Student: The target is the UPF0237 protein JOZ94_30920 from Hyphomicrobiales: MKSPRSPRPTRNTDPGPQPAAHPAPLSGRAIVTIIGSDRVGIIAGIANVIAEANVNILDISQSVIREFFTMIMMVDLSAASISFEALADNLARKGTNLGVKVEIQREEIFKAMHRI

The starting binder is a nanobody, numbered sequentially along its chain: QVQLQESGGGLVQAGGSLRLSCAASGNTSSINAMGWYRQAPGKERELVASILYEPIKKYADSVKGRFTISRDNAKNTVYLQMNSLKPEDTAVYYCAANTRENWRISFEGGSEFDYWGQGTQVTVSS

Computed backbone of the complex, before any changes:
């Protein structure tokens, strides 16, 4: 059976918490990269760090090559409850505890880094 | 290759609760994510909730705090616990599944669900 079109107007990122005097920087989207061996608990652990930071996951892509997996997540930082730097630190620490490399980069910085 | 069968719909008073179930059969080992959509008369189908892994769940704003999605992998079944029901929740509820081998799941817009159930009616009377 054909899939019906998803109702797009019910996005839950509108109207986000937006305190007028909040000192934390607005950030748009970021890319989370995970590279490791095929361990089921790794993805759940990383997703928990993201969820605790009140960060929405927009997209997840997974690929497996031999015994390695790669996962790329696009996340929305607009409602984040902690700074980008704190989130990056939490992700890196969780990655170390799980024996995998986890990185996060702001989308704009990621694009700038890969331009030659 | 995957069939989805919803159950648990029905008529309930406002403020009441219902639990929807969706049993998957066929090539169930290929299922990555499952979700619930609903469609009220004259409206477009909308995402209600989806689940990939704990804690990767997403809810529509209109149901957050009232509905809970859960998954029992041993039974190949996804559930939607619906509490504090309102007349606005009246709709046909559809179960959906994603089965791609190398997969991408979007929670913002386009659906990556490739199998759908036939739907179960939920009617909330005031």
């Amino acid at each position: 059976m054909k899939s019906p079109r998803s109702p797009r107007p019910t996005r839950n990122t509108d109207p986000g918490p937006q305190p007028a005097a909040h000192p934390a920087p607005l950030s748009g989207r970021a890319i989370v990269t995970i590279i490791g061996s095929d361990r089921v608990g790794i993805i759940a652990g990383i997703a928990n760090v993201i969820a605790e930071a009140n960060v929405n996951i927009l997209d997840i892509s997974q690929s497996v090559i031999r015994e390695f997996f790669t996962m790329i997540m696009m996340v929305d930082l607009s409602a984040a409850s902690i700074s980008f730097e704190a989130l990056a630190d939490n992700l890196a620490r969780k990655g170390t505890n799980l024996g995998v490399k986890v990185e996060i980069q702001r989308e704009e910085i990621f694009k700038a880094m890969h331009r030659i | 290759q995957v069939q989805l069968q919803e159950s648990g719909g029905g008529l309930v008073q406002a403020g009441g609760s219902l639990r929807l179930s969706c049993a998957a059969s066929g090539n169930t080992s290929s299922i990555n994510a499952m979700g619930w959509y609903r469609q009220a008369p004259g409206k477009e189908r909308e995402l209600v909730a989806s689940i990939l892994y704990e804690p990767i769940k997403k809810y529509a704003d209109s149901v957050k705090g009232r509905f809970t999605i859960s998954r029992d992998n041993a039974k190949n079944t996804v559930y939607l616990q619906m509490n504090s029901l309102k007349p606005e929740d009246t709709a046909v509820y559809y179960c959906a599944a994603n089965t791609r081998e190398n997969w991408r799941i979007s929670f913002e817009g386009g659906s990556e669900f490739d199998y759908w159930g036939q739907g179960t009616q939920v009617t909330v009377s005031s």

How does it sit on the target?

Tutor: It has no reliable predicted placement. All structures and outcomes here come from computation, with nothing measured in an assay. Each round makes a mutation in the parent, the best design so far.

Student: Round 1 is Y53N in CDR2, where the binder's Tyr53 has no assignable contacts. How does it look for binding?

Tutor: Unremarkable, with predicted binding about unchanged. The placement remains uncertain, so there are no contacts to interpret. Tyr53 stays.

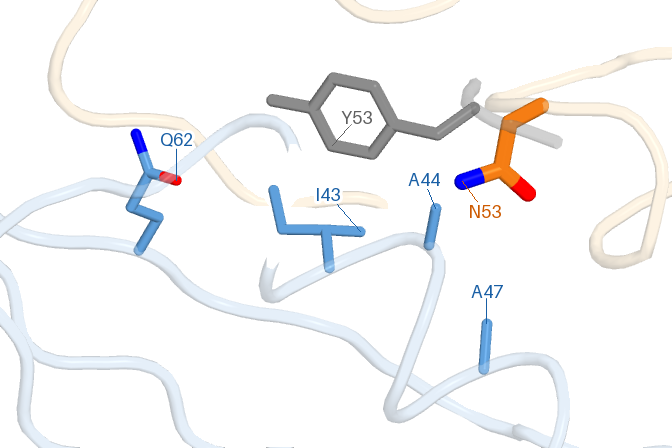
Y53N with target Ile43, Ala44, Ala47 and Gln62; close-ups show the old side chain gray, the new one orange and target residues blue. Each close-up shows one of several predicted models, with close polar atoms joined by dashes; some don't hold up in repeat predictions, and the text doesn't count them.

Student: Gly109, in the binder's CDR3, also has no clear partner. Assume G109E is introduced. Is binding predicted to drop?

Tutor: No, it's predicted to stay level. The glutamate finds no consistent partner on the target, which may be why its charge adds nothing. The parent stands.

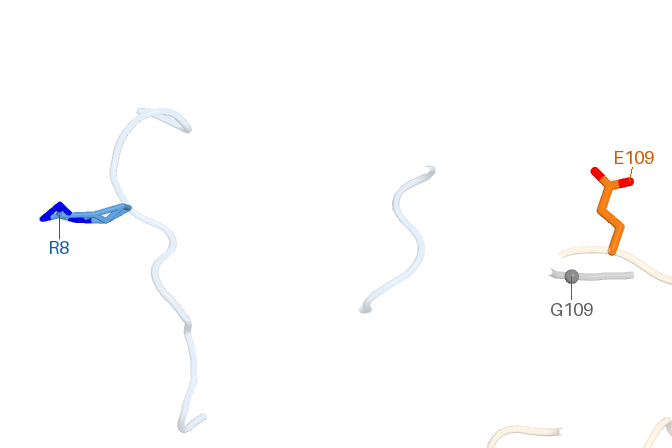
G109E with target Arg8.

Student: Give a verdict on L52I, at a CDR2 leucine whose contacts are likewise unresolved: tighter, looser or the same?

Tutor: Tighter, as modelled, and L52I is carried forward. The binder now has a discernible pose, with Ile52 grazing target Ile60. So light a touch explains little; perhaps isoleucine's branching near the backbone helps set the loop's shape.

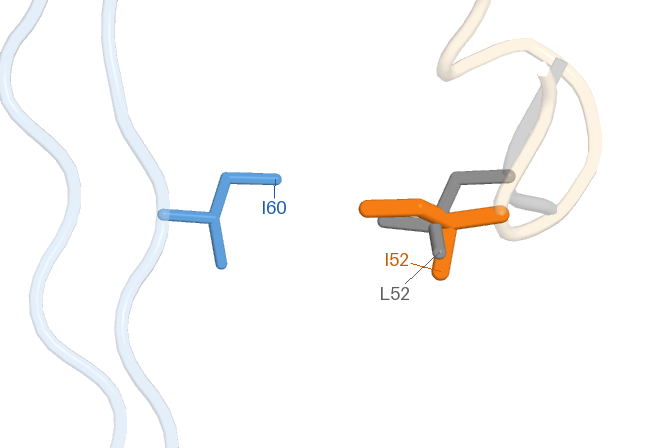
L52I with target Ile60.

Student: In this parent, Tyr53 rests against Ile43 on a target helix. Is Y53N worth pursuing here?

Tutor: Not for binding, which is predicted to be about unchanged, so Tyr53 stays. The smaller Asn53 only brushes target Ile43 and Ala44. The pose shifts: binder Pro55 meets target Ala44, while binder Ile56 leaves target Ile57. The gains and losses may cancel.

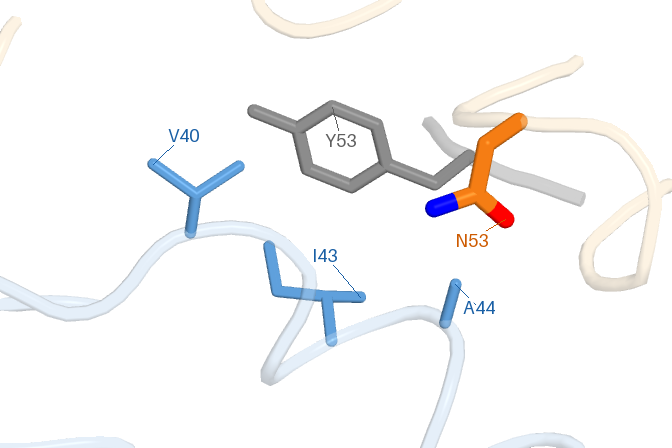
Y53N with target Val40, Ile43 and Ala44.

Student: The binder's Ile105, in CDR3, makes a backbone-to-backbone hydrogen bond with Ile60 on a target strand. Is I105W tolerated without loss of affinity?

Tutor: Yes, and predicted affinity even improves, so I105W joins the parent. Trp105 keeps that bond and packs against target Ile57 and Ile60. As the pose shifts, binder Trp103 gains a hydrogen bond to target Gln62, binder Arg104 loses its salt bridge with target Asp59, and binder Glu108 leaves target Leu58. Covering the hydrophobic isoleucines with a broad ring plausibly outweighs those losses.

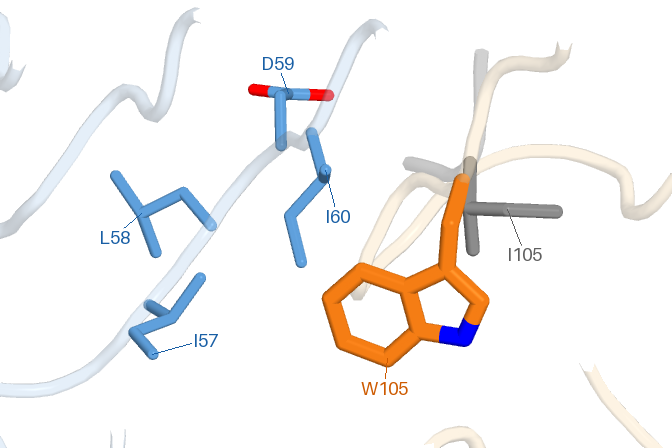
I105W with target Ile57, Leu58, Asp59 and Ile60.

Student: Next door, binder Ser106 hydrogen-bonds to target Asp59. How does S106P look?

Tutor: Predicted binding hardly moves, and Ser106 stays. Pro106 lies against Asp59 without that bond. Binder Trp103 gains packing with target Ile43 but loses its Gln62 hydrogen bond and Met71 contact, and binder Phe107 loses its backbone bond to target Leu58. Proline's rigidity and the new packing may compensate.

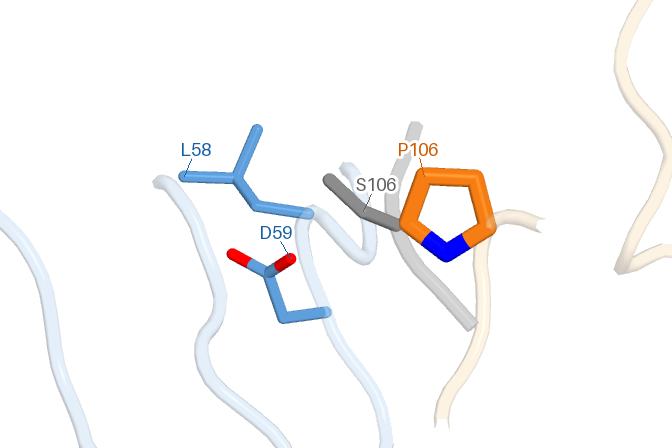
S106P with target Leu58 and Asp59.

Student: The parent's Phe107 both packs against target Leu58 and pairs with its backbone. With F107L, is binding predicted to drop?

Tutor: No, it's predicted to rise, and F107L is kept. Leu107 makes the same kinds of contact with Leu58, so they don't explain the gain. A smaller, nonaromatic side chain may simply fit more easily.

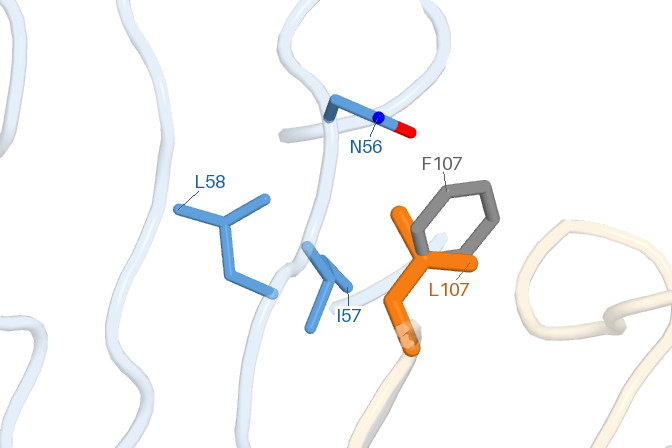
F107L with target Asn56, Ile57 and Leu58.

Student: In CDR3, binder Asn102 hydrogen-bonds to the backbone of target Val64. Your verdict on N102I: tighter, looser or the same?

Tutor: Looser, by prediction, so Asn102 stays. Ile102 leans on target Ser63 instead, and binder Pro55 loses contact with target Asn48. A hydrocarbon side chain cannot replace the amide's hydrogen bond, which is the likely cost.

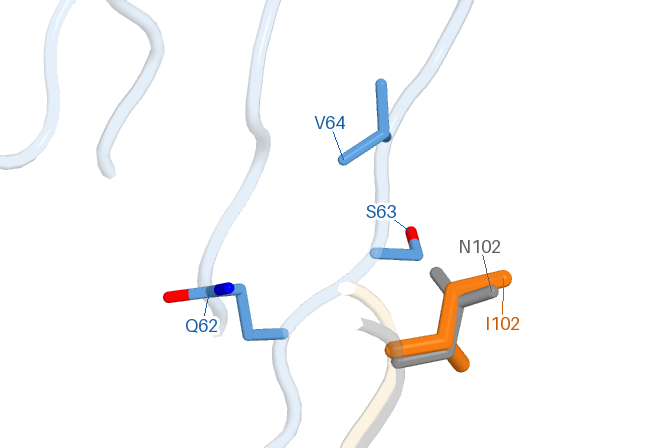
N102I with target Gln62, Ser63 and Val64.

Student: The binder's Pro55, in CDR2, sits against Ala47, Asn48 and Ala51 of the target helix. Is P55Q worth pursuing?

Tutor: Not for binding; the prediction is about level, and Pro55 stays. Gln55 hydrogen-bonds to both the backbone and side chain of Asn48, while binder Trp105 gains contact with target Asp59. Exchanging packing for polar bonds seems an even trade, perhaps because those bonds compete with water.

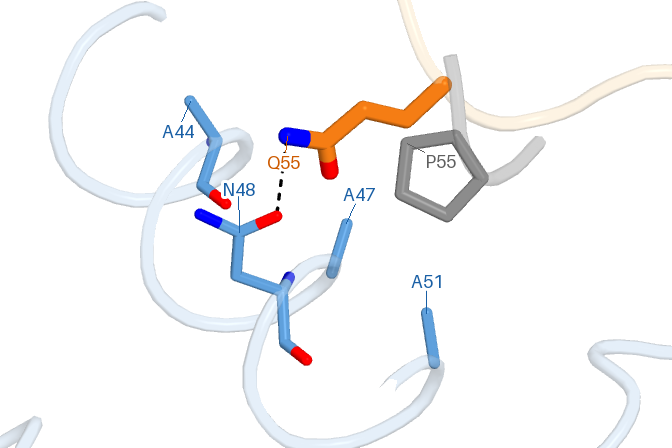
P55Q with target Ala44, Ala47, Asn48 and Ala51.

Student: Binder Arg104 now lies against target Ser61. Does R104H weaken or strengthen the grip?

Tutor: Neither; the modelled grip is essentially unchanged, and Arg104 remains. His104 packs against target Asp59 and hydrogen-bonds to it and to the Ile60 backbone. Binder Asn32 also gains a hydrogen bond to target Arg39. Here too, new polar bonds may only repay the cost of shedding water.

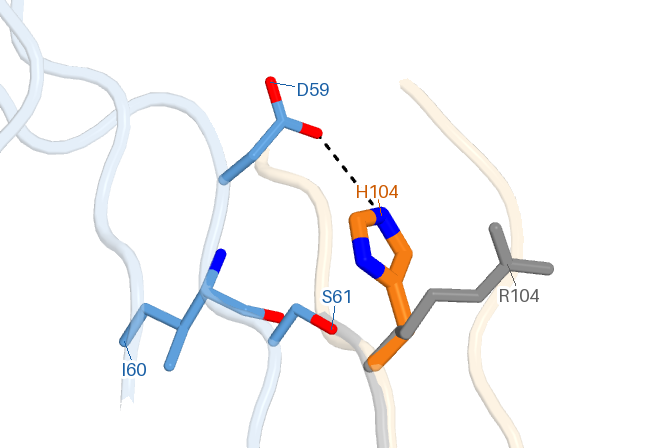
R104H with target Asp59, Ile60 and Ser61.

Student: Back to binder Ser106 and its hydrogen bond with target Asp59. Is S106G tolerated?

Tutor: No, predicted affinity falls sharply, so serine stays. Gly106 scarcely reaches target Leu58 and Asp59. Binder Pro55 loses its packing with target Ala47 and Asn48, as does binder Trp105 with target Ile57. Proline also lacks the hydrogen bond yet holds level, so glycine may suffer from offering neither packing nor stiffness in exchange.

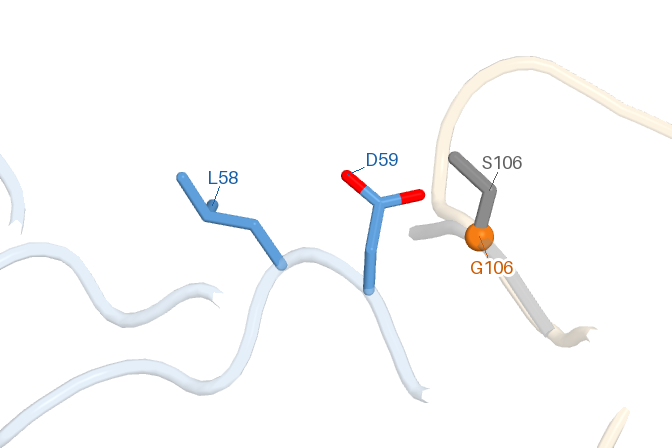
S106G with target Leu58 and Asp59.

Student: In the parent carrying L52I, I105W and F107L, Tyr53 packs against target Ile43 and Ala44. How does Y53N look here?

Tutor: Promising: predicted binding improves, and Y53N is carried forward. Asn53 just skims target Ile43, Ala44 and Ala47, so no strong new contact accounts for it. The same mutation is neutral in the earlier parents, suggesting that removing the bulky ring helps only once CDR3 sits as it now does.

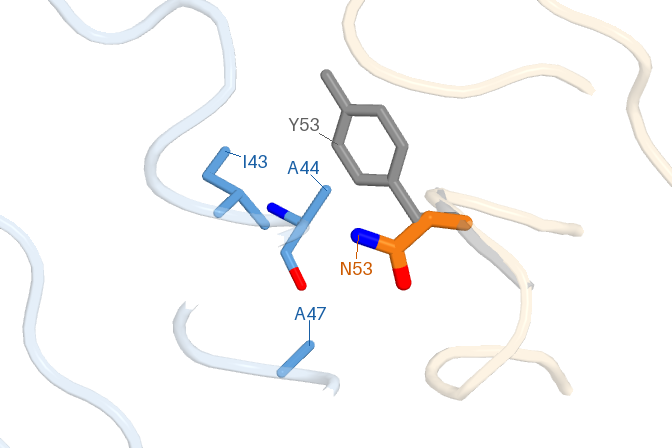
Y53N with target Ile43, Ala44 and Ala47.

Student: Binder Trp105 covers target Ile57 and Ile60 and bonds to the latter's backbone. Suppose W105F is introduced. Is binding predicted to drop?

Tutor: Yes, it's predicted to drop steeply, and Trp105 stays. Phe105 retains the bond and packing with Ile60 but loses Ile57. Isoleucine at this position lacks that contact too, so tryptophan's reach probably matters more than aromatic character alone.

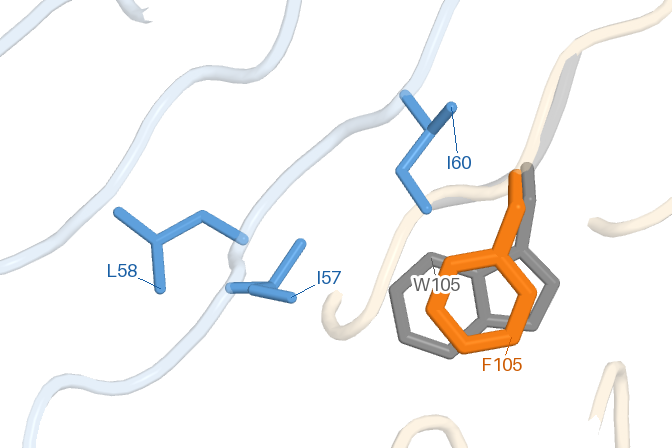
W105F with target Ile57, Leu58 and Ile60.

Student: S106A removes the hydroxyl from binder Ser106, the hydrogen-bond partner of target Asp59. Tighter, looser or the same?

Tutor: Far looser, as computed, and the parent stands. The variant has no dependable pose, so its contacts can't be read. My inference is that this position needs either serine's hydrogen bond or a substitute such as proline's rigid ring, and alanine supplies neither.

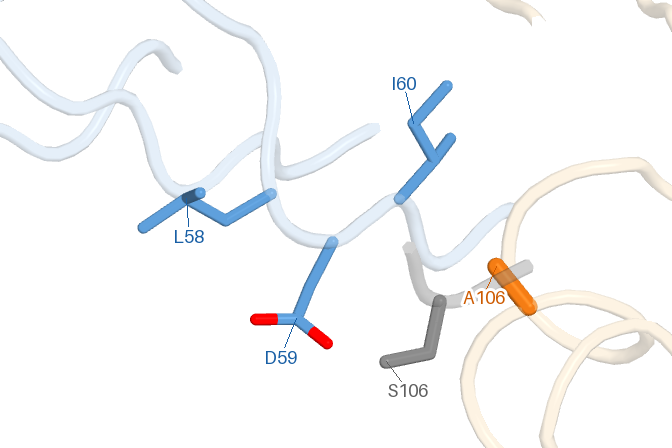
S106A laid onto the earlier design's pose, with target Leu58, Asp59 and Ile60.

Student: In CDR1, binder Asn32 lightly touches target Arg39 and Gln62. Is N32L worth pursuing?

Tutor: No, it's predicted to bind much worse, so Asn32 stays. Leu32 touches the same residues just as lightly, leaving the drop unexplained by contacts. A hydrophobic group may suit those polar neighbours poorly, or asparagine may support the binder's own loops.

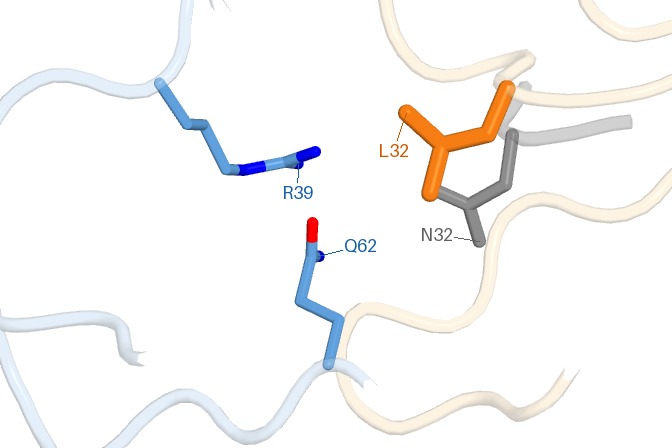
N32L with target Arg39 and Gln62.

Student: Binder Asn102 still bonds to the backbone of target Val64. Does N102R weaken or strengthen the grip?

Tutor: It greatly weakens the predicted grip and is discarded. No trustworthy pose emerges. Arginine can donate hydrogen bonds, but it is long and charged; taken with the isoleucine result, this suggests the site prefers a short polar side chain.

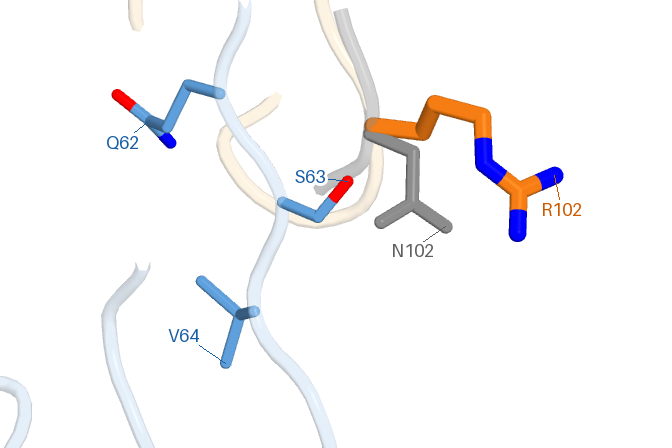
N102R with target Gln62, Ser63 and Val64.

Student: The binder's Ile56, in CDR2, nestles among target Ala47, Ile57 and Ile60, between helix and strand. Is I56M tolerated without loss of affinity?

Tutor: No, predicted affinity declines, and Ile56 stays. Met56 meets the same residues, so the contacts offer no clear cause. Flexible methionine may fill the space less snugly than branched isoleucine, or give up more freedom on binding.

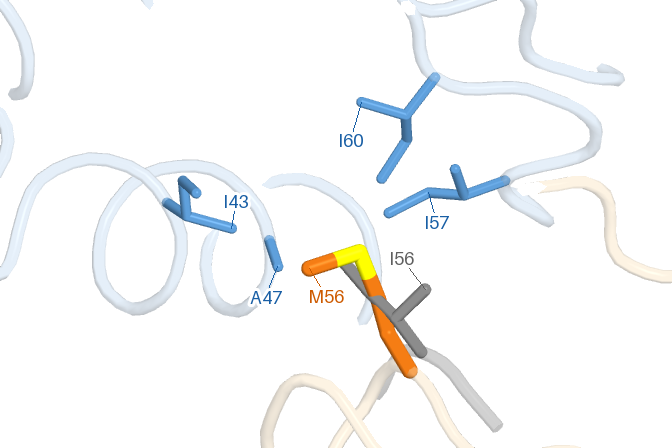
I56M with target Ile43, Ala47, Ile57 and Ile60.

Student: Binder Leu107 packs against target Leu58 and pairs with its backbone. How does L107K look for binding?

Tutor: Unremarkable, with predicted binding about the same, so Leu107 remains. Lys107 preserves both interactions. Its hydrocarbon stem can probably stand in for leucine, and the backbone bond needs no particular side chain.

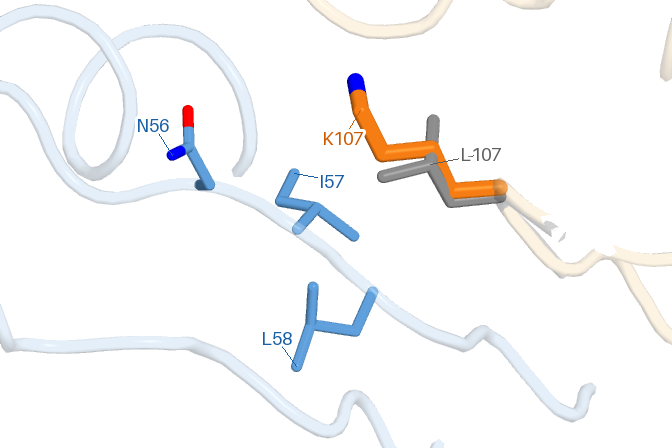
L107K with target Asn56, Ile57 and Leu58.

Student: Which design comes out best overall?

Tutor: The one carrying L52I, Y53N, I105W and F107L: QVQLQESGGGLVQAGGSLRLSCAASGNTSSINAMGWYRQAPGKERELVASIINEPIKKYADSVKGRFTISRDNAKNTVYLQMNSLKPEDTAVYYCAANTRENWRWSLEGGSEFDYWGQGTQVTVSS

It is predicted to bind far better than the start, and its interface is modelled with confidence. CDR3 runs along the target strand from Leu58 to Val64, while CDR2 meets the helix and the neighbouring isoleucines.

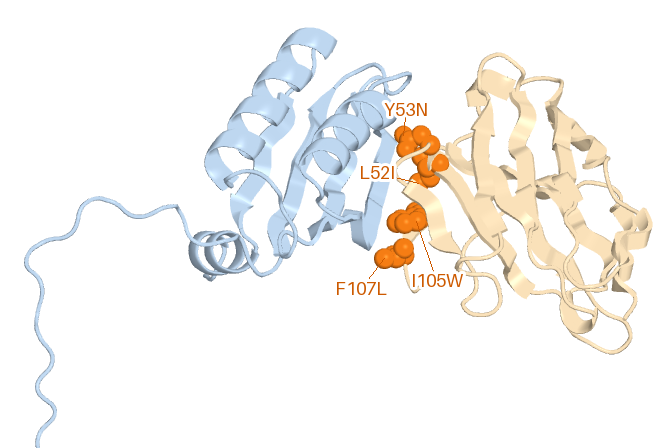
The whole final complex, with the target pale blue, the binder pale orange and side chains that differ from the start as orange spheres.

Student: So what does this target want from a binder?

Tutor: The predictions favor backbone pairing along its strand, with binder Trp103, Trp105 and Leu107 bonded to target Gln62, Ile60 and Leu58 respectively. Binder Glu101 adds contacts with target Gln62 and Val64.

They also favor hydrophobic cover beside that strand: tryptophan at binder position 105 to span target Ile57 and Ile60, and isoleucine at 56 between helix and strand. Binder Trp103 covers target Ile43 and Ile60, though no mutation tests it. Small polar side chains are preferred at binder Asn102, for the target's Val64 backbone, and Ser106, for its Asp59, although proline holds level at 106. Binder Ile52, Asn53 and Asn32 are favored despite only light contact, Asn53 only after the CDR3 mutations.

There is latitude in the binder for glutamine at 55, histidine at 104 and lysine at 107, but extra hydrogen bonds alone promise no gain. The predictions disfavor glycine or alanine at 106, isoleucine or arginine at 102, phenylalanine or isoleucine at 105, methionine at 56 and leucine at 32.